Design review of a nanobody against a curlin associated repeat protein

The target was the curlin associated repeat-containing protein from Rhodobacterales.

Target sequence: MMRYLISFAVYAIAATPVLAQSNISEISQVSVGNSSLIDQTRAVSSEVSIDQIGRDNVADVADQGTNSFLIIEQSGTRQSALVQLDGSGNQGDVIQDGAGNTADISVVGTLNNFRLSQSAAELLIGSRGNTAALEQAGTGNTAFQTQLGADNAMLLSQNGADNYADLLQNGDRNSMQLEQSGDNNSAELKQFGSEATPIVVTQIGGMSVQITQTGE

Starting nanobody (numbered sequentially, as is the target): EVQLLESGGGLVQPGGSLRLSCAASGFIFRFHTMSWVRQAPGKGPEWVSGISSDGGDTYYADSVKGRFTISRDNSKNTLYLQMNSLRAEDTAVYYCARAFYFPNLDYFKILYRGQGTLVTVSS

Co-folded model of the target and the binder:
């Protein structure tokens, strides 16, 4: 779906040009209680697509970027995604499946890329979904975050340039935190099983680490 | 736009009380863990208190247990800190913060904080 906007609307005098806000926003909602908001009032040439299937899913996007691209896909119940985008050429995907997954994402800068995937089957009464947060600040950072199971918690922060993270939790009740500051840090962190030893890693530039843990 | 606006700070005598408020906007308040953090002059930040998204669980630093009470009103998007029996050591700028709680680590990671409100406890 293409929105051609009146941002070429000629203002003859001092009216602030509304750049062609040729922004694309698409919302598809199936079933009951789903809520979505896309705020692109300050965005330029950006695309945001939200697809919600199921009940009581929430997606809220504040897009102030230029040439931004975001897809949010929520399938199931009580999924929550908050995404804030600012800067230029940032792109990402949020994929939530199952129940009760929560994502809090903030991207500020240029050419940052992310994919956050959370899959939590509602197999156990009282189980919560997965919780993840991402902060990307800077240029050319890449983040992959995958949570498979229930009650996992993951926090990723990338502040700088050309940082790479590929984070996996496959199991239940695992905890992981990665902070990358500076440039050219690379991390692959994986937890398998339940209640694995928490991973807490801080990188301050030019560092490479690979950690695989197996818990119960 | 995430905004956290603290109010209620001021000058108070030792043993006195203050109630801090934090108005939140730009995010879905009821879905998020919140915290209070303080920073005394010349010192690093100190976590003070945290509260779960539904308000059902509250957490306190040992230095404030029994004197401070955290609460929230999700219908008003507002976080509170009731501070009683204030001491000179409580003098600090108090920040409202959105946090991420790691249960297995018993740790609140601060994601965003407001501009703060100054509390001065002095005779």
């Amino acid at each position: 779906m293409m929105r051609y906007l009146i941002s070429f609307a000629v203002y003859a005098i001092a009216a602030t040009p509304v750049l062609a806000q040729s922004n694309i926003s698409e919302i598809s909602q199936v079933s009951v209680g789903n809520s979505s908001l896309i705020d692109q009032t300050r965005a330029v040439s950006s695309e945001v697509s939200i697809d919600q299937i199921g009940r009581d899913n929430v997606a809220d996007v504040a897009d102030q970027g230029t040439n931004s691209f975001l897809i949010i896909e929520q399938s199931g119940t009580r999924q929550s995604a908050l995404v804030q985008l600012d800067g230029s050429g940032n792109q990402g995907d949020v994929i939530q499946d199952g129940a009760g997954n929560t994502a809090d994402i903030s991207v500020v800068g240029t050419l940052n890329n992310f994919r956050l995937s959370q899959s939590a089957a509602e197999l156990l009464i009282g189980s919560r979904g997965n919780t993840a947060a991402l902060e990307q600040a800077g240029t050319g950072n890449t983040a992959f975050q995958t949570q498979l199971g229930a009650d996992n918690a993951m926090l990723l922060s990338q502040n700088g340039a050309d940082n790479y993270a590929d984070l996996l939790q496959n199991g239940d009740r695992n905890s992981m935190q990665l902070e990358q500051s500076g440039d050219n840090n690379s991390a692959e962190l994986k937890q398998f099983g339940s209640e694995a030893t928490p991973i807490v890693v801080t990188q301050i530039g030019g560092m490479s680490v690979q950690i695989t843990q197996t818990g119960e | 736009e995430v905004q956290l606006l603290e109010s209620g700070g001021g000058l108070v005598q030792p043993g006195g009380s203050l109630r801090l408020s934090c108005a939140a906007s730009g995010f879905i308040f009821r879905f998020h863990t919140m915290s209070w953090v303080r920073q005394a002059p010349g010192k690093g930040p100190e976590w003070v208190s945290g509260i779960s998204s539904d308000g059902g669980d509250t957490y306190y630093a040992d230095s404030v247990k029994g004197r401070f009470t955290i609460s929230r009103d999700n219908s008003k998007n507002t976080l509170y800190l009731q501070m009683n029996s204030l001491r000179a050591e409580d003098t600090a700028v108090y920040y409202c913060a959105r946090a991420f709680y790691f249960p297995n680590l018993d740790y609140f990671k601060i994601l965003y904080r407001g501009q703060g409100t100054l509390v001065t406890v002095s005779s």

All structures and binding outcomes described here were computed predictions, and none came from an assay.

The first mutant, I28W in CDR1, was predicted to perform worse against the target than the running best, then the starting design. Neither had a reliably modelled binding position, so no contacts could explain the decline. I28 was kept.

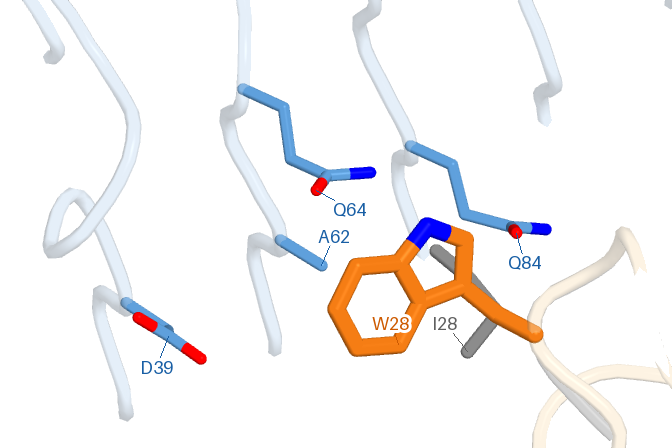
I28W near target D39, A62, Q64 and Q84, with the old binder overlaid on the new pose, the old side chain gray, the new one orange and target residues blue. Only one of the repeated predictions is pictured each time, with dashes for its possible hydrogen bonds; the text follows the consensus of the predictions, so the two can differ.

Predicted affinity after F100W stood below that of the running best. Enlarging this CDR3 aromatic left the binder's placement as uncertain as before, and the mutation was dropped.

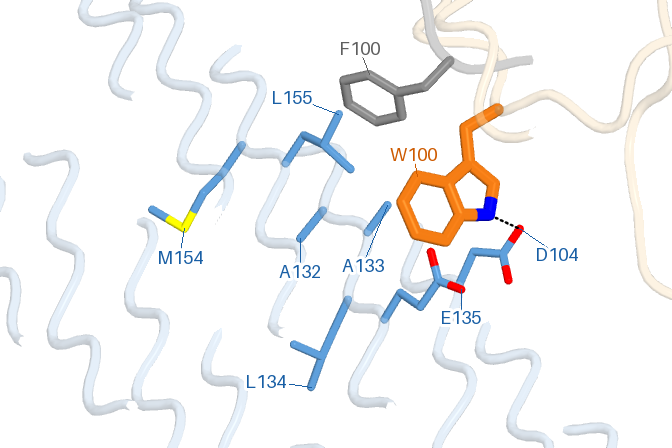
F100W beside target D104, A133, E135 and L155.

The R98N/L105Y mutant was expected to bind less strongly than the running best. It removed a positive charge from CDR3 and added an aromatic ring, but still produced no dependable complex to interpret. Neither mutation was retained.

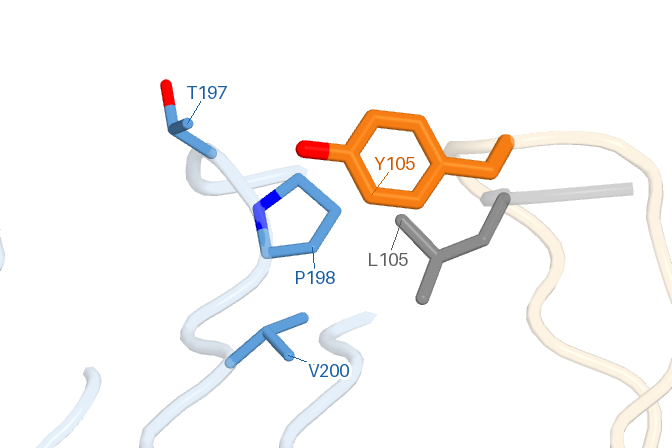
L105Y beside target T197, P198 and V200.

With the running best as the baseline, I28T/S52R raised predicted affinity, and both mutations were carried forward. The binder now had a credible position on the target. Its T28 in CDR1 grazed target V58 and D60, while its R52 in CDR2 formed a salt bridge with target D151 and lay against the like-charged target R128. The arginine thus brought both attraction and possible repulsion, and the gain could not be assigned to either mutation alone.

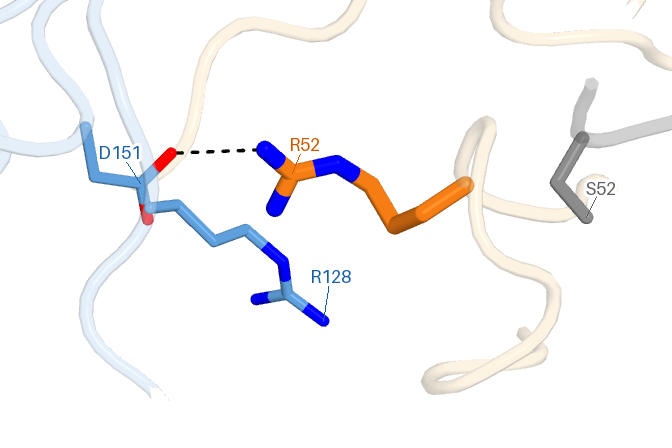
S52R beside target R128 and D151.

P103Y left predicted affinity greatly diminished versus the running best and was discarded. The CDR3 proline had rested against target A153 and R173, whereas the tyrosine mutant could not be placed reliably. Proline restricts the backbone, so it may have held the loop in a useful shape, or the tyrosine may simply have been too large for the site.

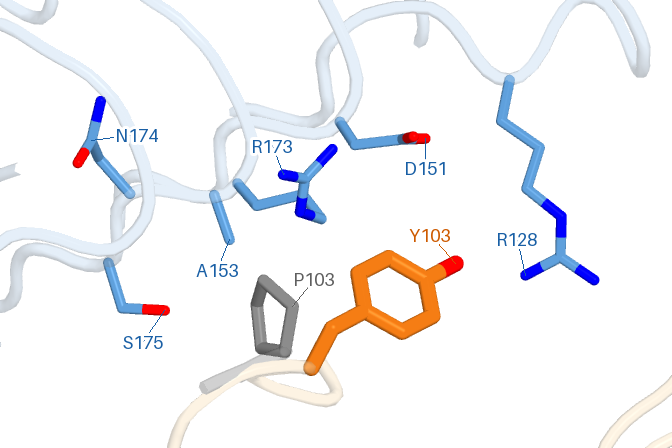
P103Y near target D151, A153, R173 and S175.

F31N was a predicted improvement over the running best and was adopted. In CDR1, the phenylalanine had leaned on target V58 and S80. The asparagine sat against target S80 and T102 and made hydrogen bonds to T102 and to the backbone of target R78. Nearby, binder T28 gained packing and a hydrogen bond with target S80, and binder R30 bonded to the backbone of target D56. A small amide that can both donate and accept hydrogen bonds probably suited this hydroxyl-bearing surface better than a nonpolar ring.

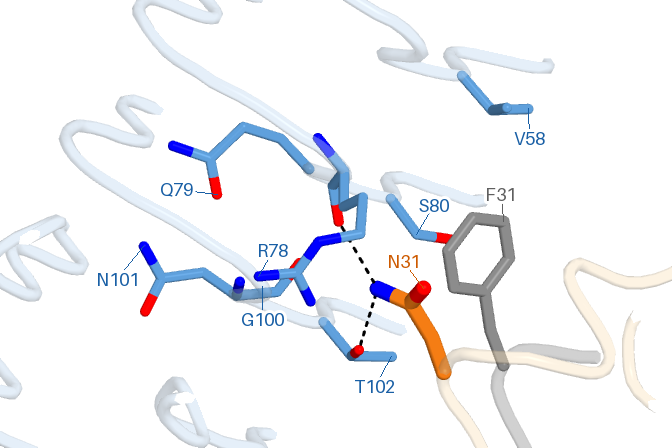
F31N among target V58, R78, S80 and T102.

Against the target, the D106G mutant was predicted to perform better than the running best, and it took that place. Neither residue at this CDR3 position made a lasting target contact, but the interface shifted elsewhere. The backbone of binder E1 gained a hydrogen bond to target D39, binder V2 met target Q84, and binder F27 settled against target L82. The newly acquired links from binder T28 to target S80 and from binder R30 to target D56 disappeared. The benefit was presumably indirect, arising from a more flexible loop or the removal of a negative charge.

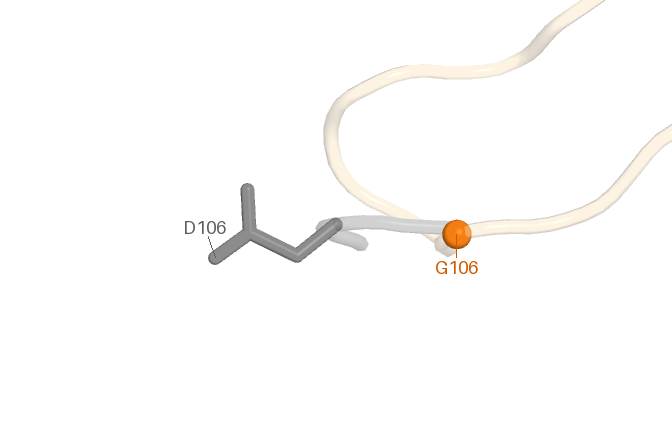
D106G, with no target residue close enough to be drawn.

Computed affinity after R98Y stood far below that of the running best. At the base of CDR3, the arginine had lain against target L82, hydrogen bonded to target Q84 and formed a salt bridge with target D104. With tyrosine, the binder adopted a different pose, in which the new side chain touched target L37 and bonded to target D60. A neutral ring cannot replace a salt bridge, which suggested that arginine helped fix the binder's orientation. R98 stayed.

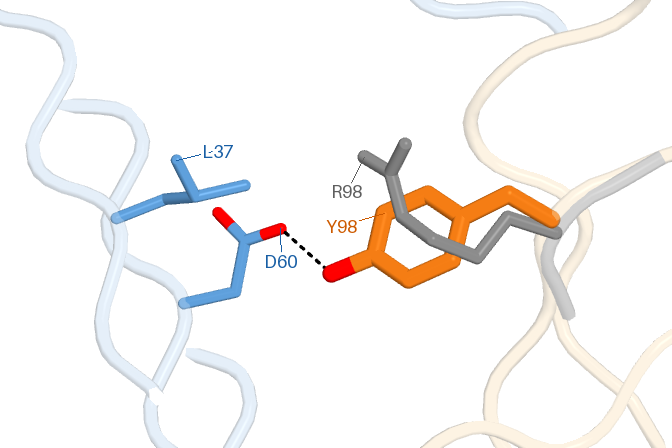
R98Y near target L37 and D60, with the old binder overlaid on the new pose.

The D54W/F102M mutant appeared, in the predictions, to bind far less strongly than the running best and was rejected. Binder D54 in CDR2 had paired with target R128, and binder F102 in CDR3 had covered target A153, L155, M176 and Q177. With both the charge and the phenyl ring replaced, no convincing binding position remained. Either change could have been responsible.

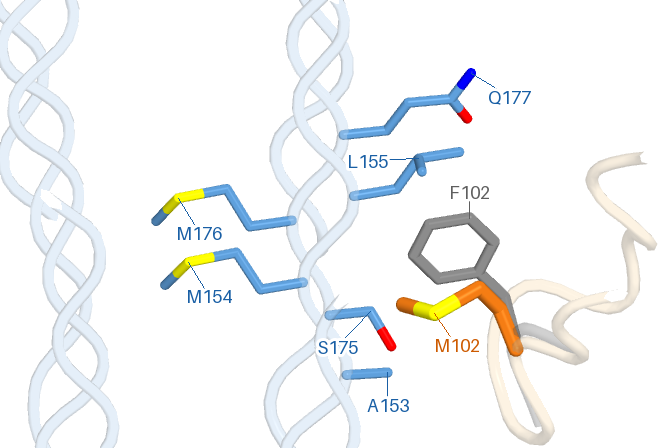
F102M overlaid on the earlier design's pose, near target A153, L155, M176 and Q177.

Relative to the running best, N31F/R52S sharply lowered predicted affinity and was not kept. Both mutations restored starting residues. Binder N31 had by now been hydrogen bonding to target S80, and phenylalanine offered only packing against target V58, R78 and S80. Binder S52 lacked the arginine's contact with target R128. The salt bridge from binder D54 to target R128 also went, as did the contact of binder F102 with target M176. The earlier gain from F31N alone made position 31 a likely contributor.

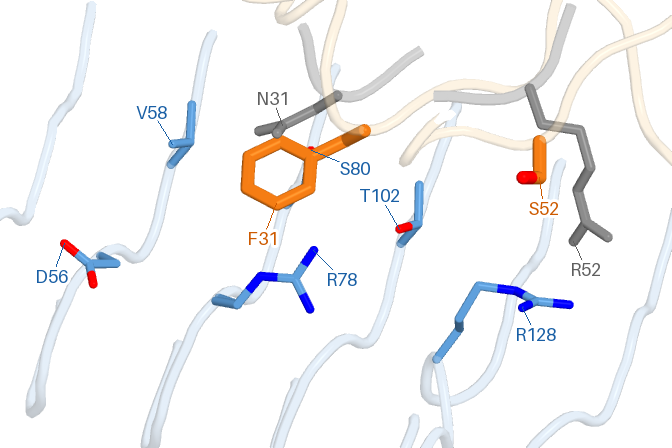
N31F/R52S with target V58, R78, S80 and R128.

F27L greatly diminished modelled affinity versus the running best. The CDR1 phenylalanine had rested on target L82, and with leucine the binder's placement became uncertain. Hydrophobic character alone was apparently insufficient, and the flat ring may have mattered either for covering target L82 or for supporting CDR1. F27 was retained.

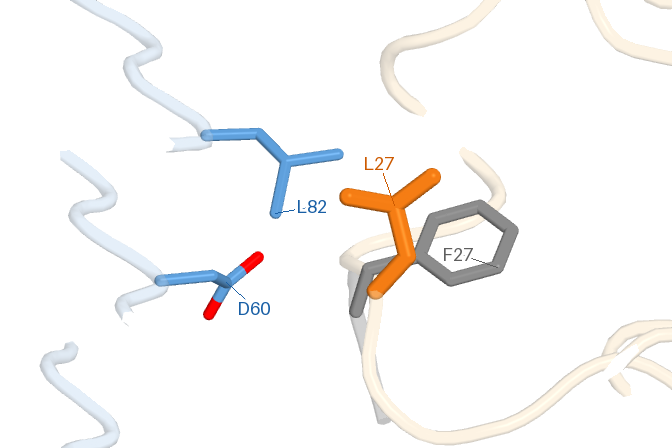
F27L overlaid on the earlier design's pose, near target D60 and L82.

T33I/R52S gave an improvement in predicted affinity and became the running best. Position 33 in CDR1 had no persistent target contact as either threonine or isoleucine. Serine at binder position 52 ended the close approach to the like-charged target R128, although binder D54 again lost its salt bridge to that residue. Relief of repulsion or better packing within the binder might have helped, but the contacts did not settle the cause. Since R52S had now accompanied both a loss and a gain, the safest inference was that R52 and the D54 salt bridge were dispensable in this background.

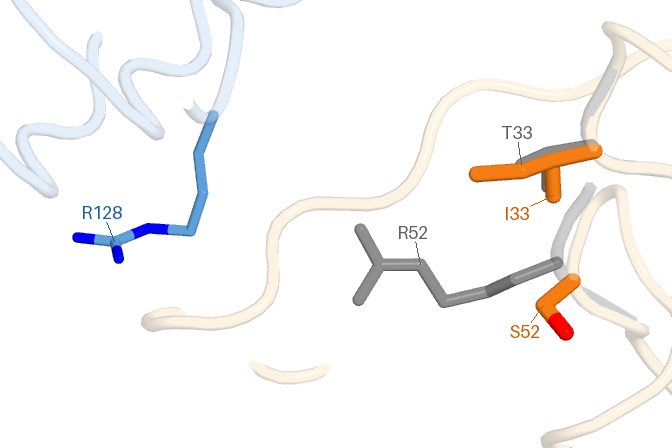
T33I/R52S with target R128.

The N31F/L111F mutant was predicted to perform far worse against the target than the running best and was set aside. Binder N31 had hydrogen bonded to target S80, and binder L111 in CDR3 had fitted against target D104 and A133. The mutant had no trustworthy pose. Loss of the amide probably hurt, and a larger ring at 111 may have added crowding, though that effect was not isolated.

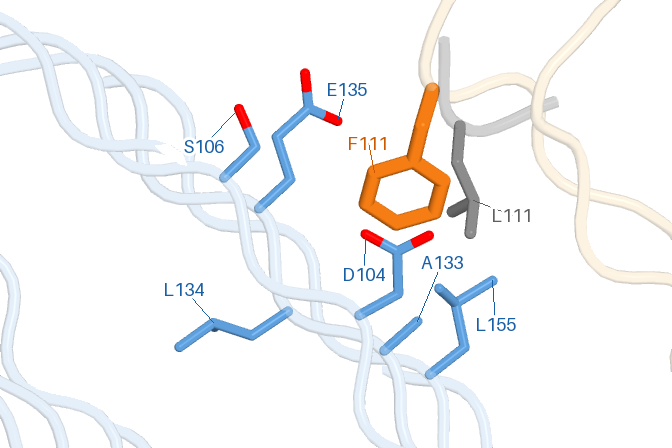
L111F near target D104, S106, A133 and L155.

Predicted affinity after N31F/N104G stood below that of the running best, so both asparagines stayed. Binder F31 again lay against target V58, R78 and S80 without the hydrogen bond. In CDR3, N104 had bonded to the backbone of target R173, while glycine only brushed target S175 and P198. Each mutation removed a hydrogen bond, and either loss could have contributed.

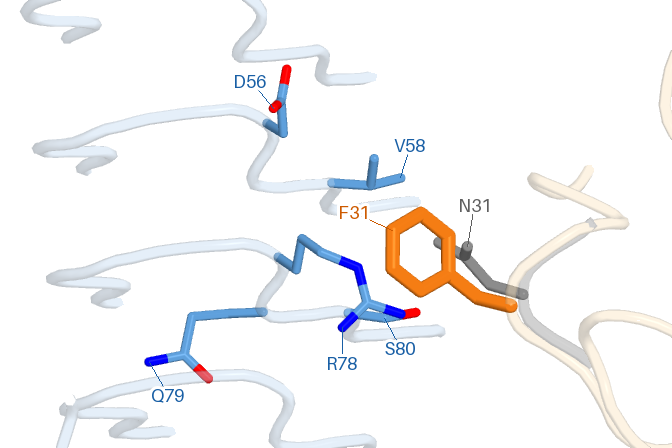
N31F near target D56, V58, R78 and S80.

The G26S/L111Q mutant was expected to bind far less strongly than the running best and was dropped. The binder took up a different pose. Its G26 in CDR1 had lightly touched target L37 and D60, whereas serine made no consistent contact. Its residue 111 left target D104 and A133 for target L82. A polar glutamine may have been a poor substitute for leucine against target A133, or serine may have altered the CDR1 backbone.

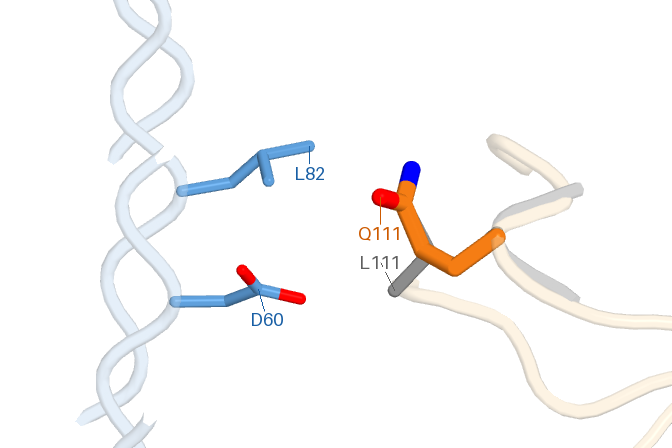
L111Q near target D60 and L82, with the old binder overlaid on the new pose.

Compared with the running best, L105Y/Y112R lowered computed affinity, and neither CDR3 mutation was taken up. Binder Y105 still met target P198, as leucine had. Binder R112 skimmed target Q84 and S106, where tyrosine had skimmed only Q84. The clearest loss was the contact between binder F102 and target M176, which hinted at a disturbance elsewhere in the loop.

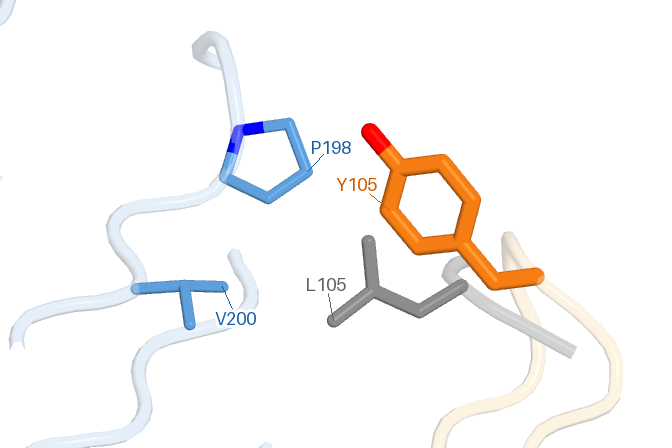
L105Y beside target P198 and V200.

With L105A, predicted affinity was greatly diminished versus the running best, and leucine was kept. Alanine still touched target P198, yet binder F102 again lost target M176. Leucine may have had the size and shape to seat CDR3 in a way that neither alanine nor tyrosine reproduced. These modest contact changes did not fully explain so large a drop.

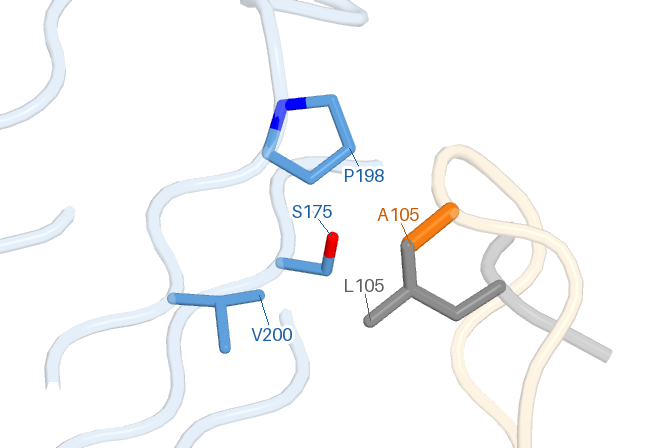
L105A beside target S175, P198 and V200.

R98H/L111S brought a steep predicted decline from the running best and was discarded. Binder R98 had engaged target L82, Q84 and D104, and binder L111 had adjoined target D104 and A133, but the mutant could not be positioned with any certainty. Histidine is shorter than arginine and mostly neutral, and serine has little nonpolar surface, so the pair probably weakened the same patch around target D104.

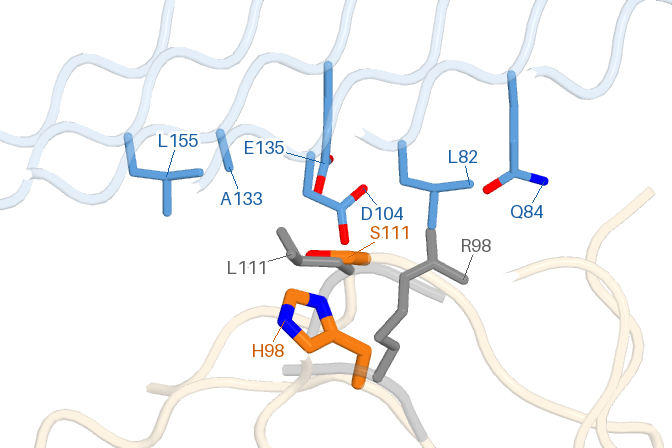
R98H/L111S overlaid on the earlier design's pose, near target L82, Q84, D104 and A133.

The best design overall carried I28T/F31N/T33I/D106G, with position 52 returned to its original serine. It was predicted to bind far better than the starting nanobody, and its interface was modelled with confidence.

Final sequence: EVQLLESGGGLVQPGGSLRLSCAASGFTFRNHIMSWVRQAPGKGPEWVSGISSDGGDTYYADSVKGRFTISRDNSKNTLYLQMNSLRAEDTAVYYCARAFYFPNLGYFKILYRGQGTLVTVSS

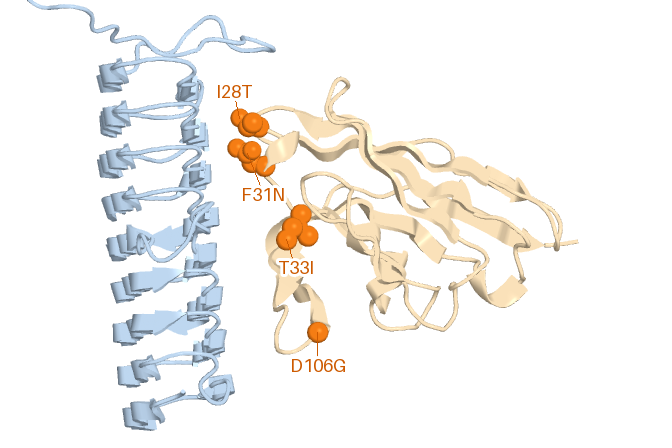
The whole final complex, with the target pale blue, the binder pale orange and the side chains that differ from the start as orange spheres.

The predictions favored a binder that laid CDR1 and CDR3 across the target's strands, with the binder's E1 and V2 reaching target D39 and Q84. In CDR1, they favored an aromatic F27, which shared target L82 with binder H32, and small polar residues at 28 and 31. Binder T28 lay against target V58 and hydrogen bonded to target D60, while binder N31 bonded to target S80. The evidence was firmer for N31, because T28 was never tested alone.

In CDR3, the favored arrangement had a long, positive R98 reaching target Q84 and D104, with leucine at 111 against target D104 and A133. Phenylalanines at 100 and 102 covered the target patch formed by T131 to A133, A153 to L155, M176 and Q177. Proline at 103, an amide at 104 for the backbone of target R173, leucine at 105 for target P198 and glycine at 106 completed that stretch. Binder Y107 hydrogen bonded to target Q177 and binder K109 formed a salt bridge with target E179, although neither was varied. CDR2 contacts with target R128 appeared optional.

The predictions argued against leucine at binder position 27, phenylalanine at 31, tyrosine at 98 or 103, and alanine at 105. Tryptophan at 28 or 100 was also disfavored, though tested only before a reliable pose had emerged. Every replacement of binder L111 came with a large predicted loss, always alongside another mutation, so leucine remained the best-supported choice there.